# Nanobody replacements against an Immunity protein 63 domain

The target is an Immunity protein 63 domain-containing protein from Pseudomonadota.

Target sequence: MLNIIEIRQKVSDLGTRIKAPRIYSAIPDMSSGDGTPHVEIIEDEYHYVTSERGSETSRKVTKEIDQLLFWIFEDIIFSMANSFELKNRIQNKDSRRLYFTKEIELFKQINPKWVERKKKKIESILKSVPYDDDADKRVELCIKLTNSGYSSENAYEKACEKYPLPIPDND

Starting nanobody, numbered sequentially along the chain: QVQLQESGGGLVEAGGSLRLSCLGSGLIYRLKTMGWFRQAPGKEREFVASIDWLEGTTNYADSVKGRFTISRDNAKNTVYLQMSSLKPEDTAVYYCAGKSALGGYVWGQGTQVTVSS

The two are predicted to dock like this:
């Protein structure tokens, strides 16, 4: 079992490989009250916990340091990949295209063994929610139609006629 | 730049049902988790339910387990809270909320739910 000091050291060492901002690597050992995750070490378990003003919103539990570090880096990489995508946005493309590519690139620099796990998660997501390059245009049109007097249901139907939904892959 | 628009609040009899909706606009995938909090008069805001926007994993406060169901429709950028078996104790302002992985929350304006006996 690692203590919180040792966990912070591992996160700092791994984070250096991807130039993670120092603030993302500071792992709290108690609730910050603002949704920032913290780590509790209880007997032989690592708990990865989020809460809002004392109201607990999530608690993930593992006995394995590798699993705890994977959860921590999923959150760090989520933030870094989103920042990268925002700065390099490709017009008229689903933002997840660039986000997922960057996410995998960052995981590869930290721990190649985690890459396969993340690829499987991405595949599962895309089977049910395929890339949708027109999603933002469809939502924008739906809002404009609702503001002009259409019901929400009719606005959505009209927006989908102009910007059809992608067809999920159900193989 | 994510904006949250709530709808579906109102007055309902005890034992009744109500569905809240929260439409997200802007860069919705910048949020990891979407969910609902509530605040009754004279009480602190409390967690109700959450759903991971991409992975679909849900969490519920103990006080609503078995009665409330959170769901999402990624194509509509919408999160729903189906409330059933409503009690007067569920009377509160319900807030839609979203958070990034390491960032703070984005909040909706709140919608009143009132459960009469």
């Amino acid at each position: 079992m690692l203590n919180i000091i040792e966990i912070r050291q591992k996160v700092s060492d791994l984070g250096t490989r991807i130039k993670a901002p120092r603030i993302y690597s500071a792992i709290p050992d108690m609730s910050s009250g603002d949704g920032t995750p913290h780590v509790e070490i209880i007997e032989d378990e690592y708990h990865y916990v989020t809460s809002e003003r004392g109201s607990e919103t999530s608690r993930k539990v593992t006995k394995e340091i590798d699993q705890l570090l994977f959860w921590i880096f999923e959150d760090i990489i989520f933030s870094m990949a989103n920042s990268f995508e925002l700065k390099n946005r490709i017009q008229n493309k689903d933002s997840r295209r660039l986000y997922f590519t960057k996410e995998i690139e960052l995981f590869k620099q930290i721990n190649p063994k985690w890459v396969e796990r993340k690829k499987k998660k991405i595949e599962s997501i895309l089977k049910s929610v395929p890339y949708d390059d027109d999603a933002d245009k469809r939502v924008e049109l739906c809002i404009k139609l609702t503001n002009s007097g259409y019901s929400s249901e009719n606005a959505y139907e009209k927006a989908c006629e102009k910007y059809p939904l992608p067809i999920p892959d159900n193989d | 730049q994510v904006q949250l628009q709530e709808s579906g609040g109102g007055l309902v009899e005890a034992g009744g049902s109500l569905r809240l909706s929260c439409l997200g606009s802007g860069l919705i995938y910048r949020l990891k988790t979407m969910g609902w909090f509530r605040q009754a008069p004279g009480k602190e805001r409390e967690f109700v339910a959450s759903i991971d926007w991409l992975e679909g994993t849900t969490n519920y406060a103990d006080s609503v387990k078995g009665r409330f169901t959170i769901s999402r429709d990624n194509a509509k950028n919408t999160v729903y809270l189906q409330m059933s078996s409503l009690k007067p104790e569920d009377t509160a302002v319900y807030y839609c909320a979203g958070k990034s992985a390491l960032g703070g929350y984005v909040w909706g304006q709140g919608t009143q739910v009132t459960v009469s006996s």

All structures and binding outcomes here come from predictions, not measurements.

## 1. Leu27→Gln + Met34→Ile

Predicted affinity is higher with these CDR1 replacements than for the starting nanobody. Leu27 grazes target Leu86 and Arg89, while Gln27 grazes Arg89 and Ser95, polar neighbours that may suit an amide. Binder position 34 has no lasting target contact either way. Neither replacement can be credited separately, and both enter the parent, the best design so far.

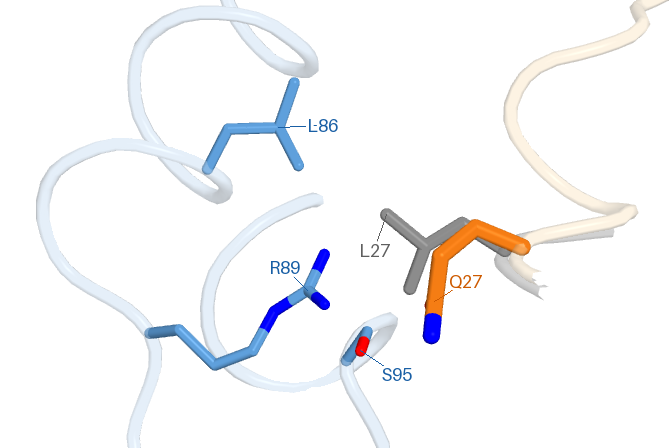
Leu27→Gln near target Leu86, Arg89 and Ser95, with the old side chain gray, the new one orange and target residues blue. The close-ups each come from a single predicted structure, whose polar contacts are dashed; some don't hold up in repeat predictions, and the text doesn't count them.

## 2. Ser50→Thr + Leu102→Asn

Computed binding goes down sharply, and no reliable complex is predicted. In the parent, CDR2's Ser50 only brushes target Thr57, whereas CDR3's Leu102 rests against target Tyr24, Pro37, Asp75 and Ile76. Putting a polar amide into that largely hydrophobic patch is the likelier problem, though Thr50 may contribute.

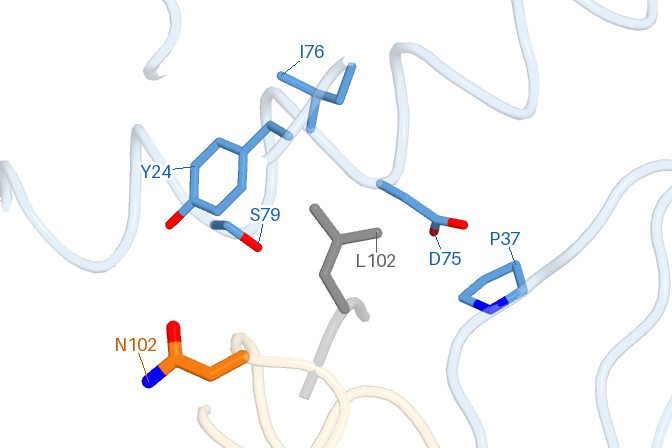
Leu102→Asn overlaid on the parent's pose, with target Tyr24, Pro37, Asp75, Ile76 and Ser79.

## 3. Ser50→Pro + Glu55→Arg

This CDR2 pair gives much lower predicted affinity and no trustworthy binding arrangement. The parent's Glu55 forms salt bridges with target Lys118 and Lys121 and packs against Lys121 and Ile125. Arginine would face those lysines with a like charge, probably outweighing any benefit from nearby target Glu74. Proline could also disturb the binder's backbone.

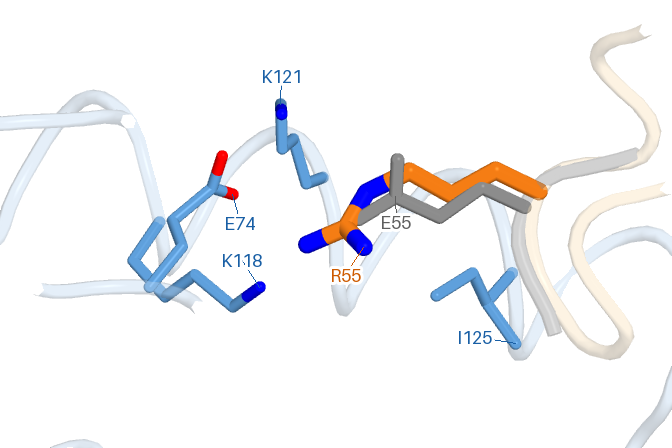
Glu55→Arg superimposed on the parent's pose, beside target Glu74, Lys118, Lys121 and Ile125.

## 4. Ser100→Gly

Computed binding goes up with this CDR3 replacement. Ser100 has no persistent target contact and Gly100 merely grazes target Phe78, but the neighbours shift. Binder Leu102 gains a backbone hydrogen bond to target Thr36 while losing its packing on Pro37 and Ile76, and binder Gly104 bonds backbone to backbone with target Asp34. Glycine's flexibility may let the loop settle differently. This design becomes the parent.

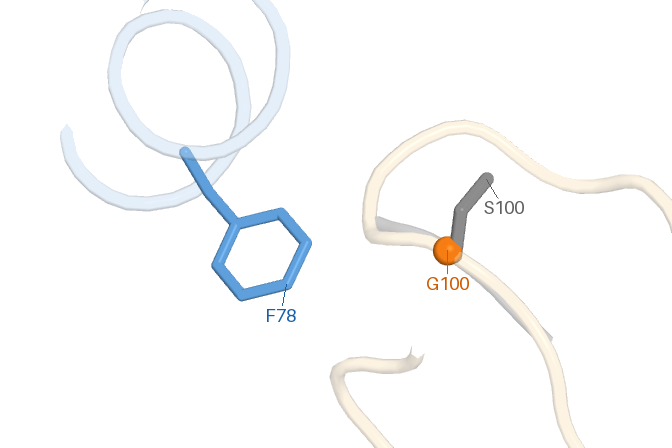
Ser100→Gly beside target Phe78.

## 5. Asn59→Gln + Leu102→Ser

Predicted affinity is far lower, and the complex cannot be modelled with confidence. The parent's Asn59, in CDR2, lies against target Ser58, and its Leu102 packs against target Tyr24 and Asp75. Small, polar serine would offer little of leucine's packing surface, although the longer Gln59 cannot be cleared of blame.

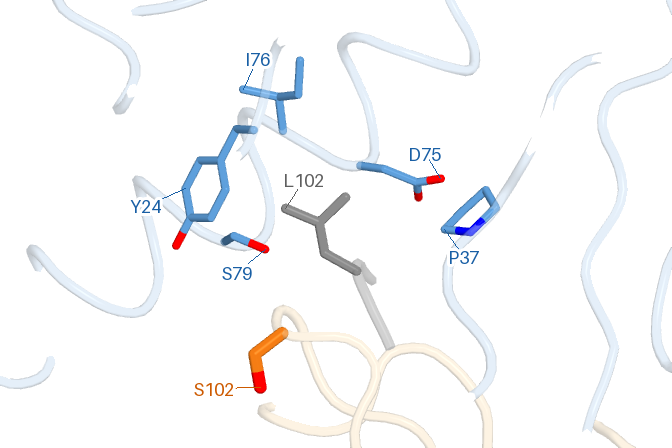
Leu102→Ser placed on the parent's pose, among target Tyr24, Pro37, Asp75, Ile76 and Ser79.

## 6. Arg30→Val + Tyr105→His

Computed binding stays about level. In CDR1, Val30 keeps arginine's packing on target Leu86 and adds Asn82. In CDR3, His105 gives up tyrosine's contact with target Gly35 but hydrogen-bonds to Glu52 and the Asp34 backbone.

Elsewhere, binder Arg45 loses its salt bridge to target Glu52, and the backbone hydrogen bonds gained in design 4 disappear. Gains and losses may cancel, and the parent is kept.

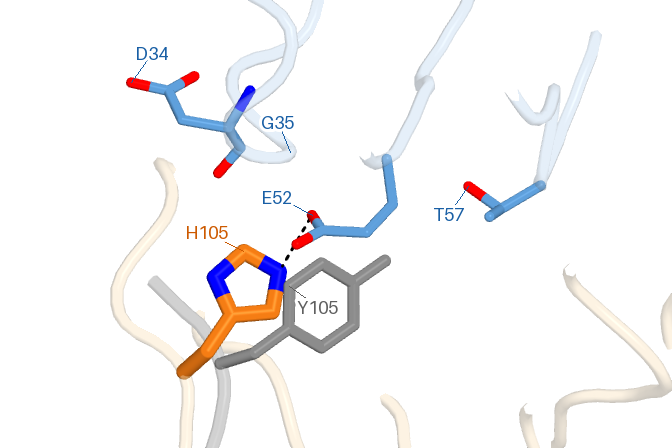
Tyr105→His with target Asp34, Gly35, Glu52 and Thr57.

## 7. Lys32→Ser

With this single CDR1 replacement, computed binding goes down steeply. Lys32 forms a salt bridge with target Asp75 and packs against Phe78; serine keeps only the Phe78 contact. Binder Glu55 also loses its bridge to target Lys118. New hydrogen bonds from binder Gln27 and Arg30 do not compensate, suggesting that lysine's reach and charge matter here.

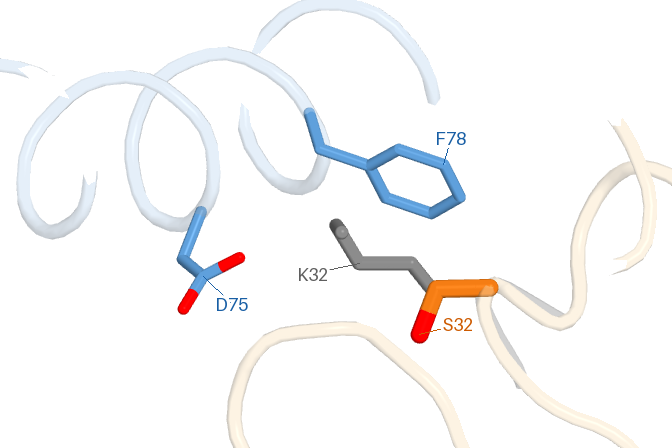
Lys32→Ser next to target Asp75 and Phe78.

## 8. Ser50→Pro + Leu102→Phe

Predicted affinity is lower than the parent's. Phe102 covers more of the target than leucine, adding Pro37, Ile76 and Ser79, but lacks the backbone hydrogen bond to Thr36. Pro50, like serine, only brushes target Thr57.

The binder's framework loses contacts: Phe37 with target Thr57, Arg45 with Glu52, and Phe47 with Ser55. Either replacement could be displacing it. Since a complex is still predicted with Pro50, Arg55 looks the stronger suspect in design 3.

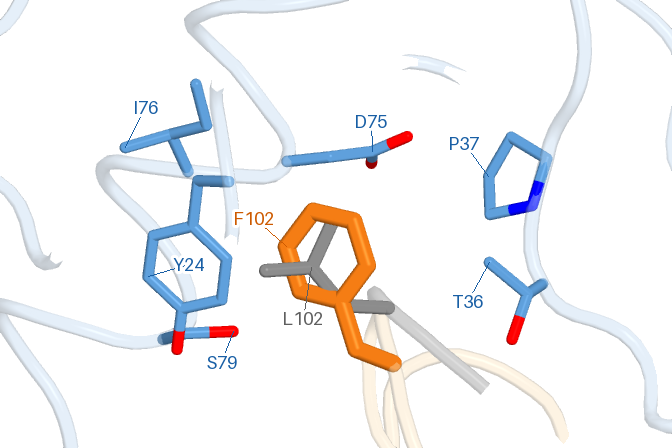
Leu102→Phe among target Tyr24, Thr36, Pro37, Asp75, Ile76 and Ser79.

## 9. Leu54→Phe

An aromatic ring at this CDR2 position gives lower predicted affinity. Leu54 sits loosely near target Arg96, Tyr99, Phe100 and Ile125, whereas Phe54 packs against Arg96 and Ile125. Binder Arg30 gains bonds to target Asn82 and Glu85, but binder Glu55 loses its salt bridge to Lys118. The bulkier ring may push its acidic neighbour out of place.

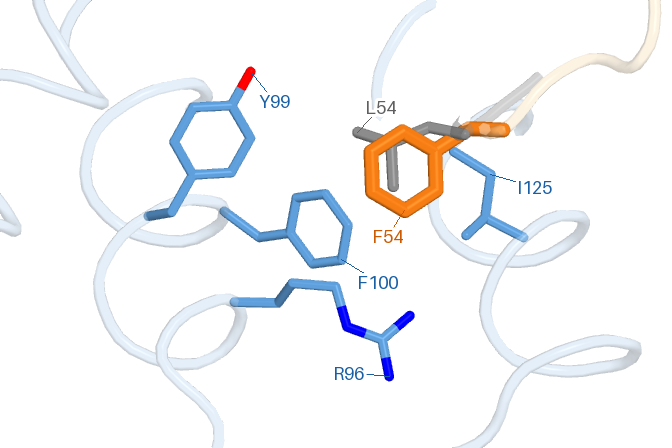
Leu54→Phe with target Arg96, Tyr99, Phe100 and Ile125.

## 10. Tyr29→Thr

This CDR1 replacement leaves predicted affinity essentially unchanged. Tyr29 packs against target Arg96, while the shorter threonine makes only glancing contact with Phe78, Asn82 and Ser95. The ring appears dispensable in this parent, though threonine offers no reason to switch.

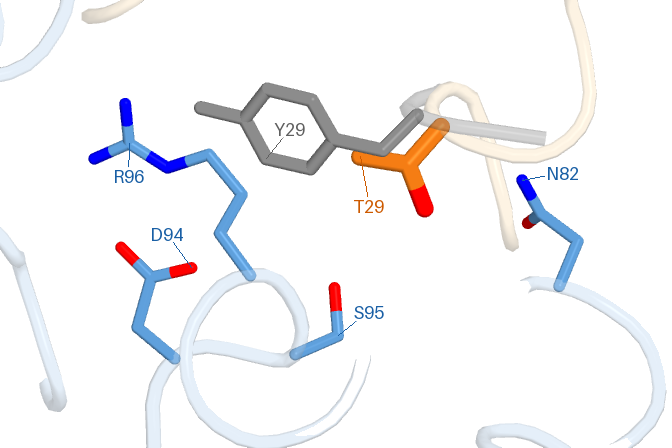
Tyr29→Thr near target Asn82, Asp94, Ser95 and Arg96.

## 11. Tyr105→Phe

Computed binding holds roughly steady. Phe105 lies against target Asp34, Gly35 and Glu52 just as tyrosine does, so the hydroxyl seems to add little. Binder Arg30 comes close to the like charge of target Arg89, with no evident net cost. Tyr105 stays in the parent.

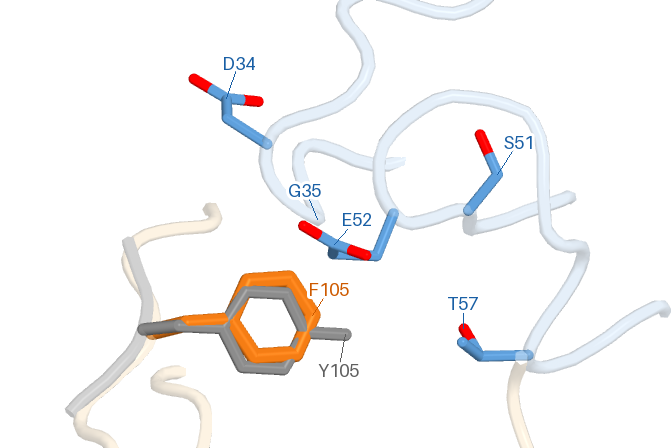
Tyr105→Phe with target Asp34, Gly35, Ser51, Glu52 and Thr57.

## 12. Gly103→Thr + Gly104→Tyr

Replacing these adjacent CDR3 glycines gives higher predicted affinity. Gly103 brushes target Asp34, Gly35 and Thr36, and Thr103 brushes only Asp34. Tyr104 packs against target Asp34 in place of glycine's backbone hydrogen bond. Binder Tyr105 loses its own Asp34 contact, and Leu102 its bond to target Thr36.

The contacts do not readily explain the gain, though a stiffer loop or the added ring surface might. Both replacements pass into the parent, their separate effects unknown.

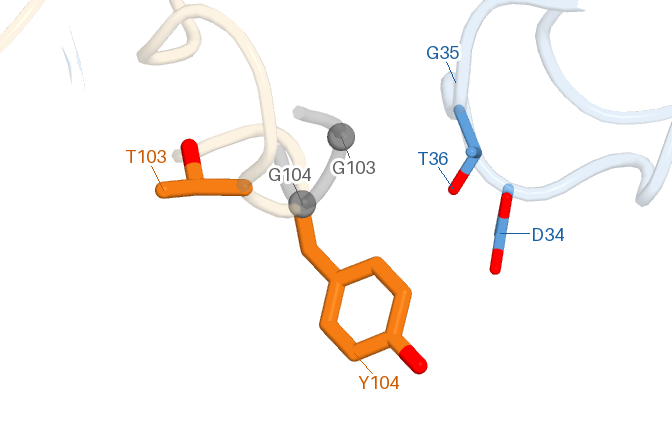
Gly103→Thr + Gly104→Tyr along target Asp34, Gly35 and Thr36.

## 13. Leu54→Tyr

Computed binding goes down by a wide margin. Leu54 in this parent packs against target Arg96; tyrosine keeps that and adds Ile125, while binder Glu55 stops packing against target Lys121. As with phenylalanine, a larger ring coincides with a poorer Glu55 contact, which suggests crowding. That change alone hardly explains the size of the drop.

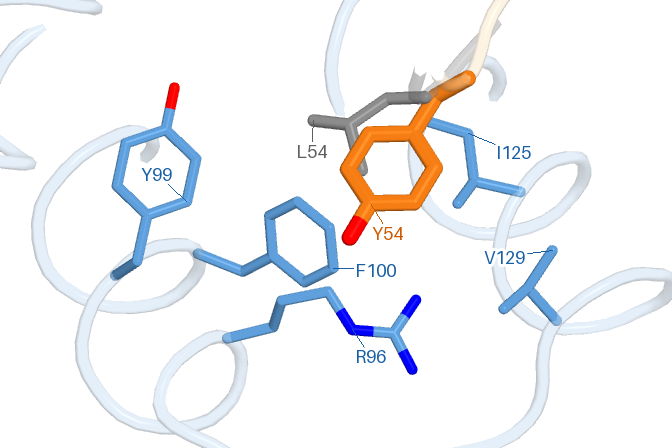
Leu54→Tyr among target Arg96, Tyr99, Phe100, Ile125 and Val129.

## 14. Gly26→Thr + Leu102→Asn

Predicted affinity is much lower for this pair. In CDR1, Gly26 grazes target Asp136, and Thr26 packs against Asp136, Val139 and Glu140. Asn102 touches only target Thr36, leaving the Tyr24, Pro37, Asp75 and Ile76 patch that leucine occupies in this parent. Binder Lys99 also loses target Gly35, and Leu54 loses Arg96. A polar residue at binder position 102 is again the likely cause, though it is not tested alone.

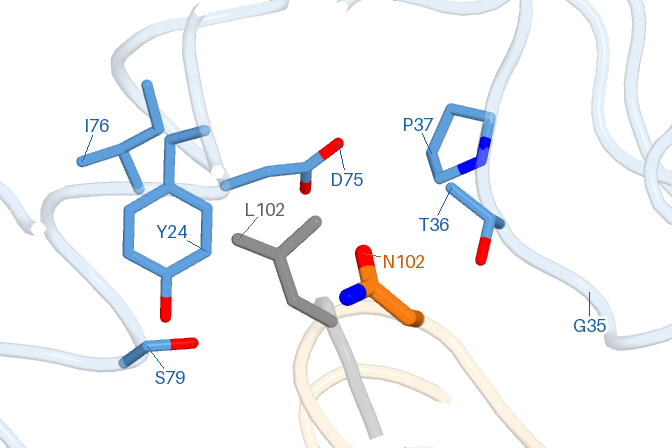
Leu102→Asn with target Tyr24, Gly35, Thr36, Pro37, Asp75, Ile76 and Ser79.

## 15. Ser50→Arg

With arginine here, computed binding goes down. It packs against target Thr57 and Ser58, where serine only brushes Thr57, but finds no salt bridge. Binder Glu55 also loses its packing against target Lys121. A long, charged side chain may cost more to accommodate than its extra contact returns.

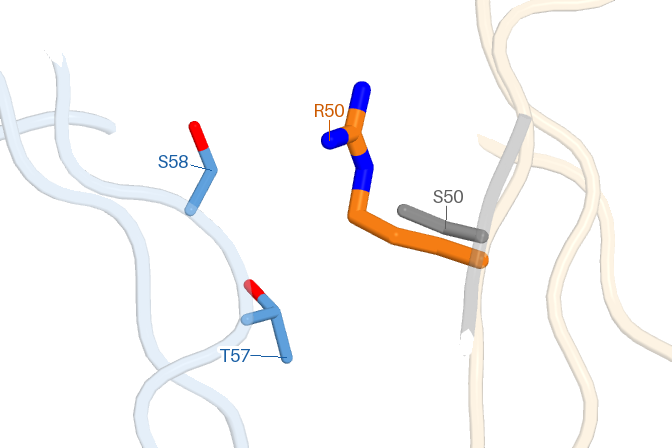
Ser50→Arg beside target Thr57 and Ser58.

## 16. Tyr29→Phe + Lys32→Ile

These CDR1 replacements give far lower predicted affinity, with no dependable model of the complex. Phenylalanine cannot make the side-chain hydrogen bond that Tyr29 could supply to target Arg96, and isoleucine replaces a lysine packed against target Phe78.

Designs 7 and 10 point toward Lys32 as the more sensitive binder position. However, this parent shows no salt bridge from Lys32 to target Asp75, so a lost bridge cannot simply be assumed, and either replacement may contribute.

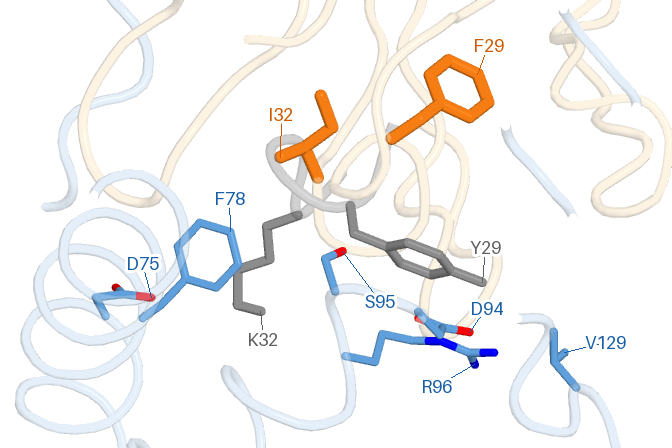
Tyr29→Phe + Lys32→Ile with target Asp75, Phe78, Asp94, Ser95, Arg96 and Val129.

## What this target wants from a binder

Design 12 is the best overall, carrying Leu27→Gln + Met34→Ile + Ser100→Gly + Gly103→Thr + Gly104→Tyr. Its predicted affinity is far higher than the starting nanobody's, and its interface is confidently modelled.

Final sequence: QVQLQESGGGLVEAGGSLRLSCLGSGQIYRLKTIGWFRQAPGKEREFVASIDWLEGTTNYADSVKGRFTISRDNAKNTVYLQMSSLKPEDTAVYYCAGKGALTYYVWGQGTQVTVSS

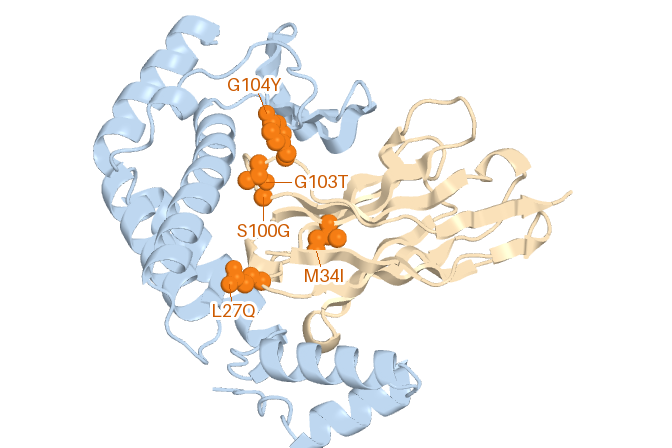
The final complex, with the target pale blue, the binder pale orange and side chains that differ from the start as orange spheres.

The predictions favor a binder with hydrophobic Leu102 against target Tyr24, Pro37, Asp75 and Ile76, long, basic Lys32 by target Phe78, and acidic Glu55 facing target Lys118 and Lys121. The evidence for binder positions 55 and 102 comes only from paired replacements. In the final model, framework Phe37, Phe47 and Trp107 support these contacts along target Glu52, Ser55 and Thr57.

Within the binder, the predictions also favor Gly100, the Thr103 and Tyr104 pair, and Gln27 together with Ile34. Position 29 tolerates threonine, and position 105 does about as well with phenylalanine as with tyrosine.

They argue against small polar residues at binder position 102, replacing Lys32, reversing the charge at 55, aromatic rings at 54 and arginine at 50. Extra packing at one position repeatedly accompanies lower predicted affinity when contacts elsewhere are lost, so judge each replacement across the whole interface.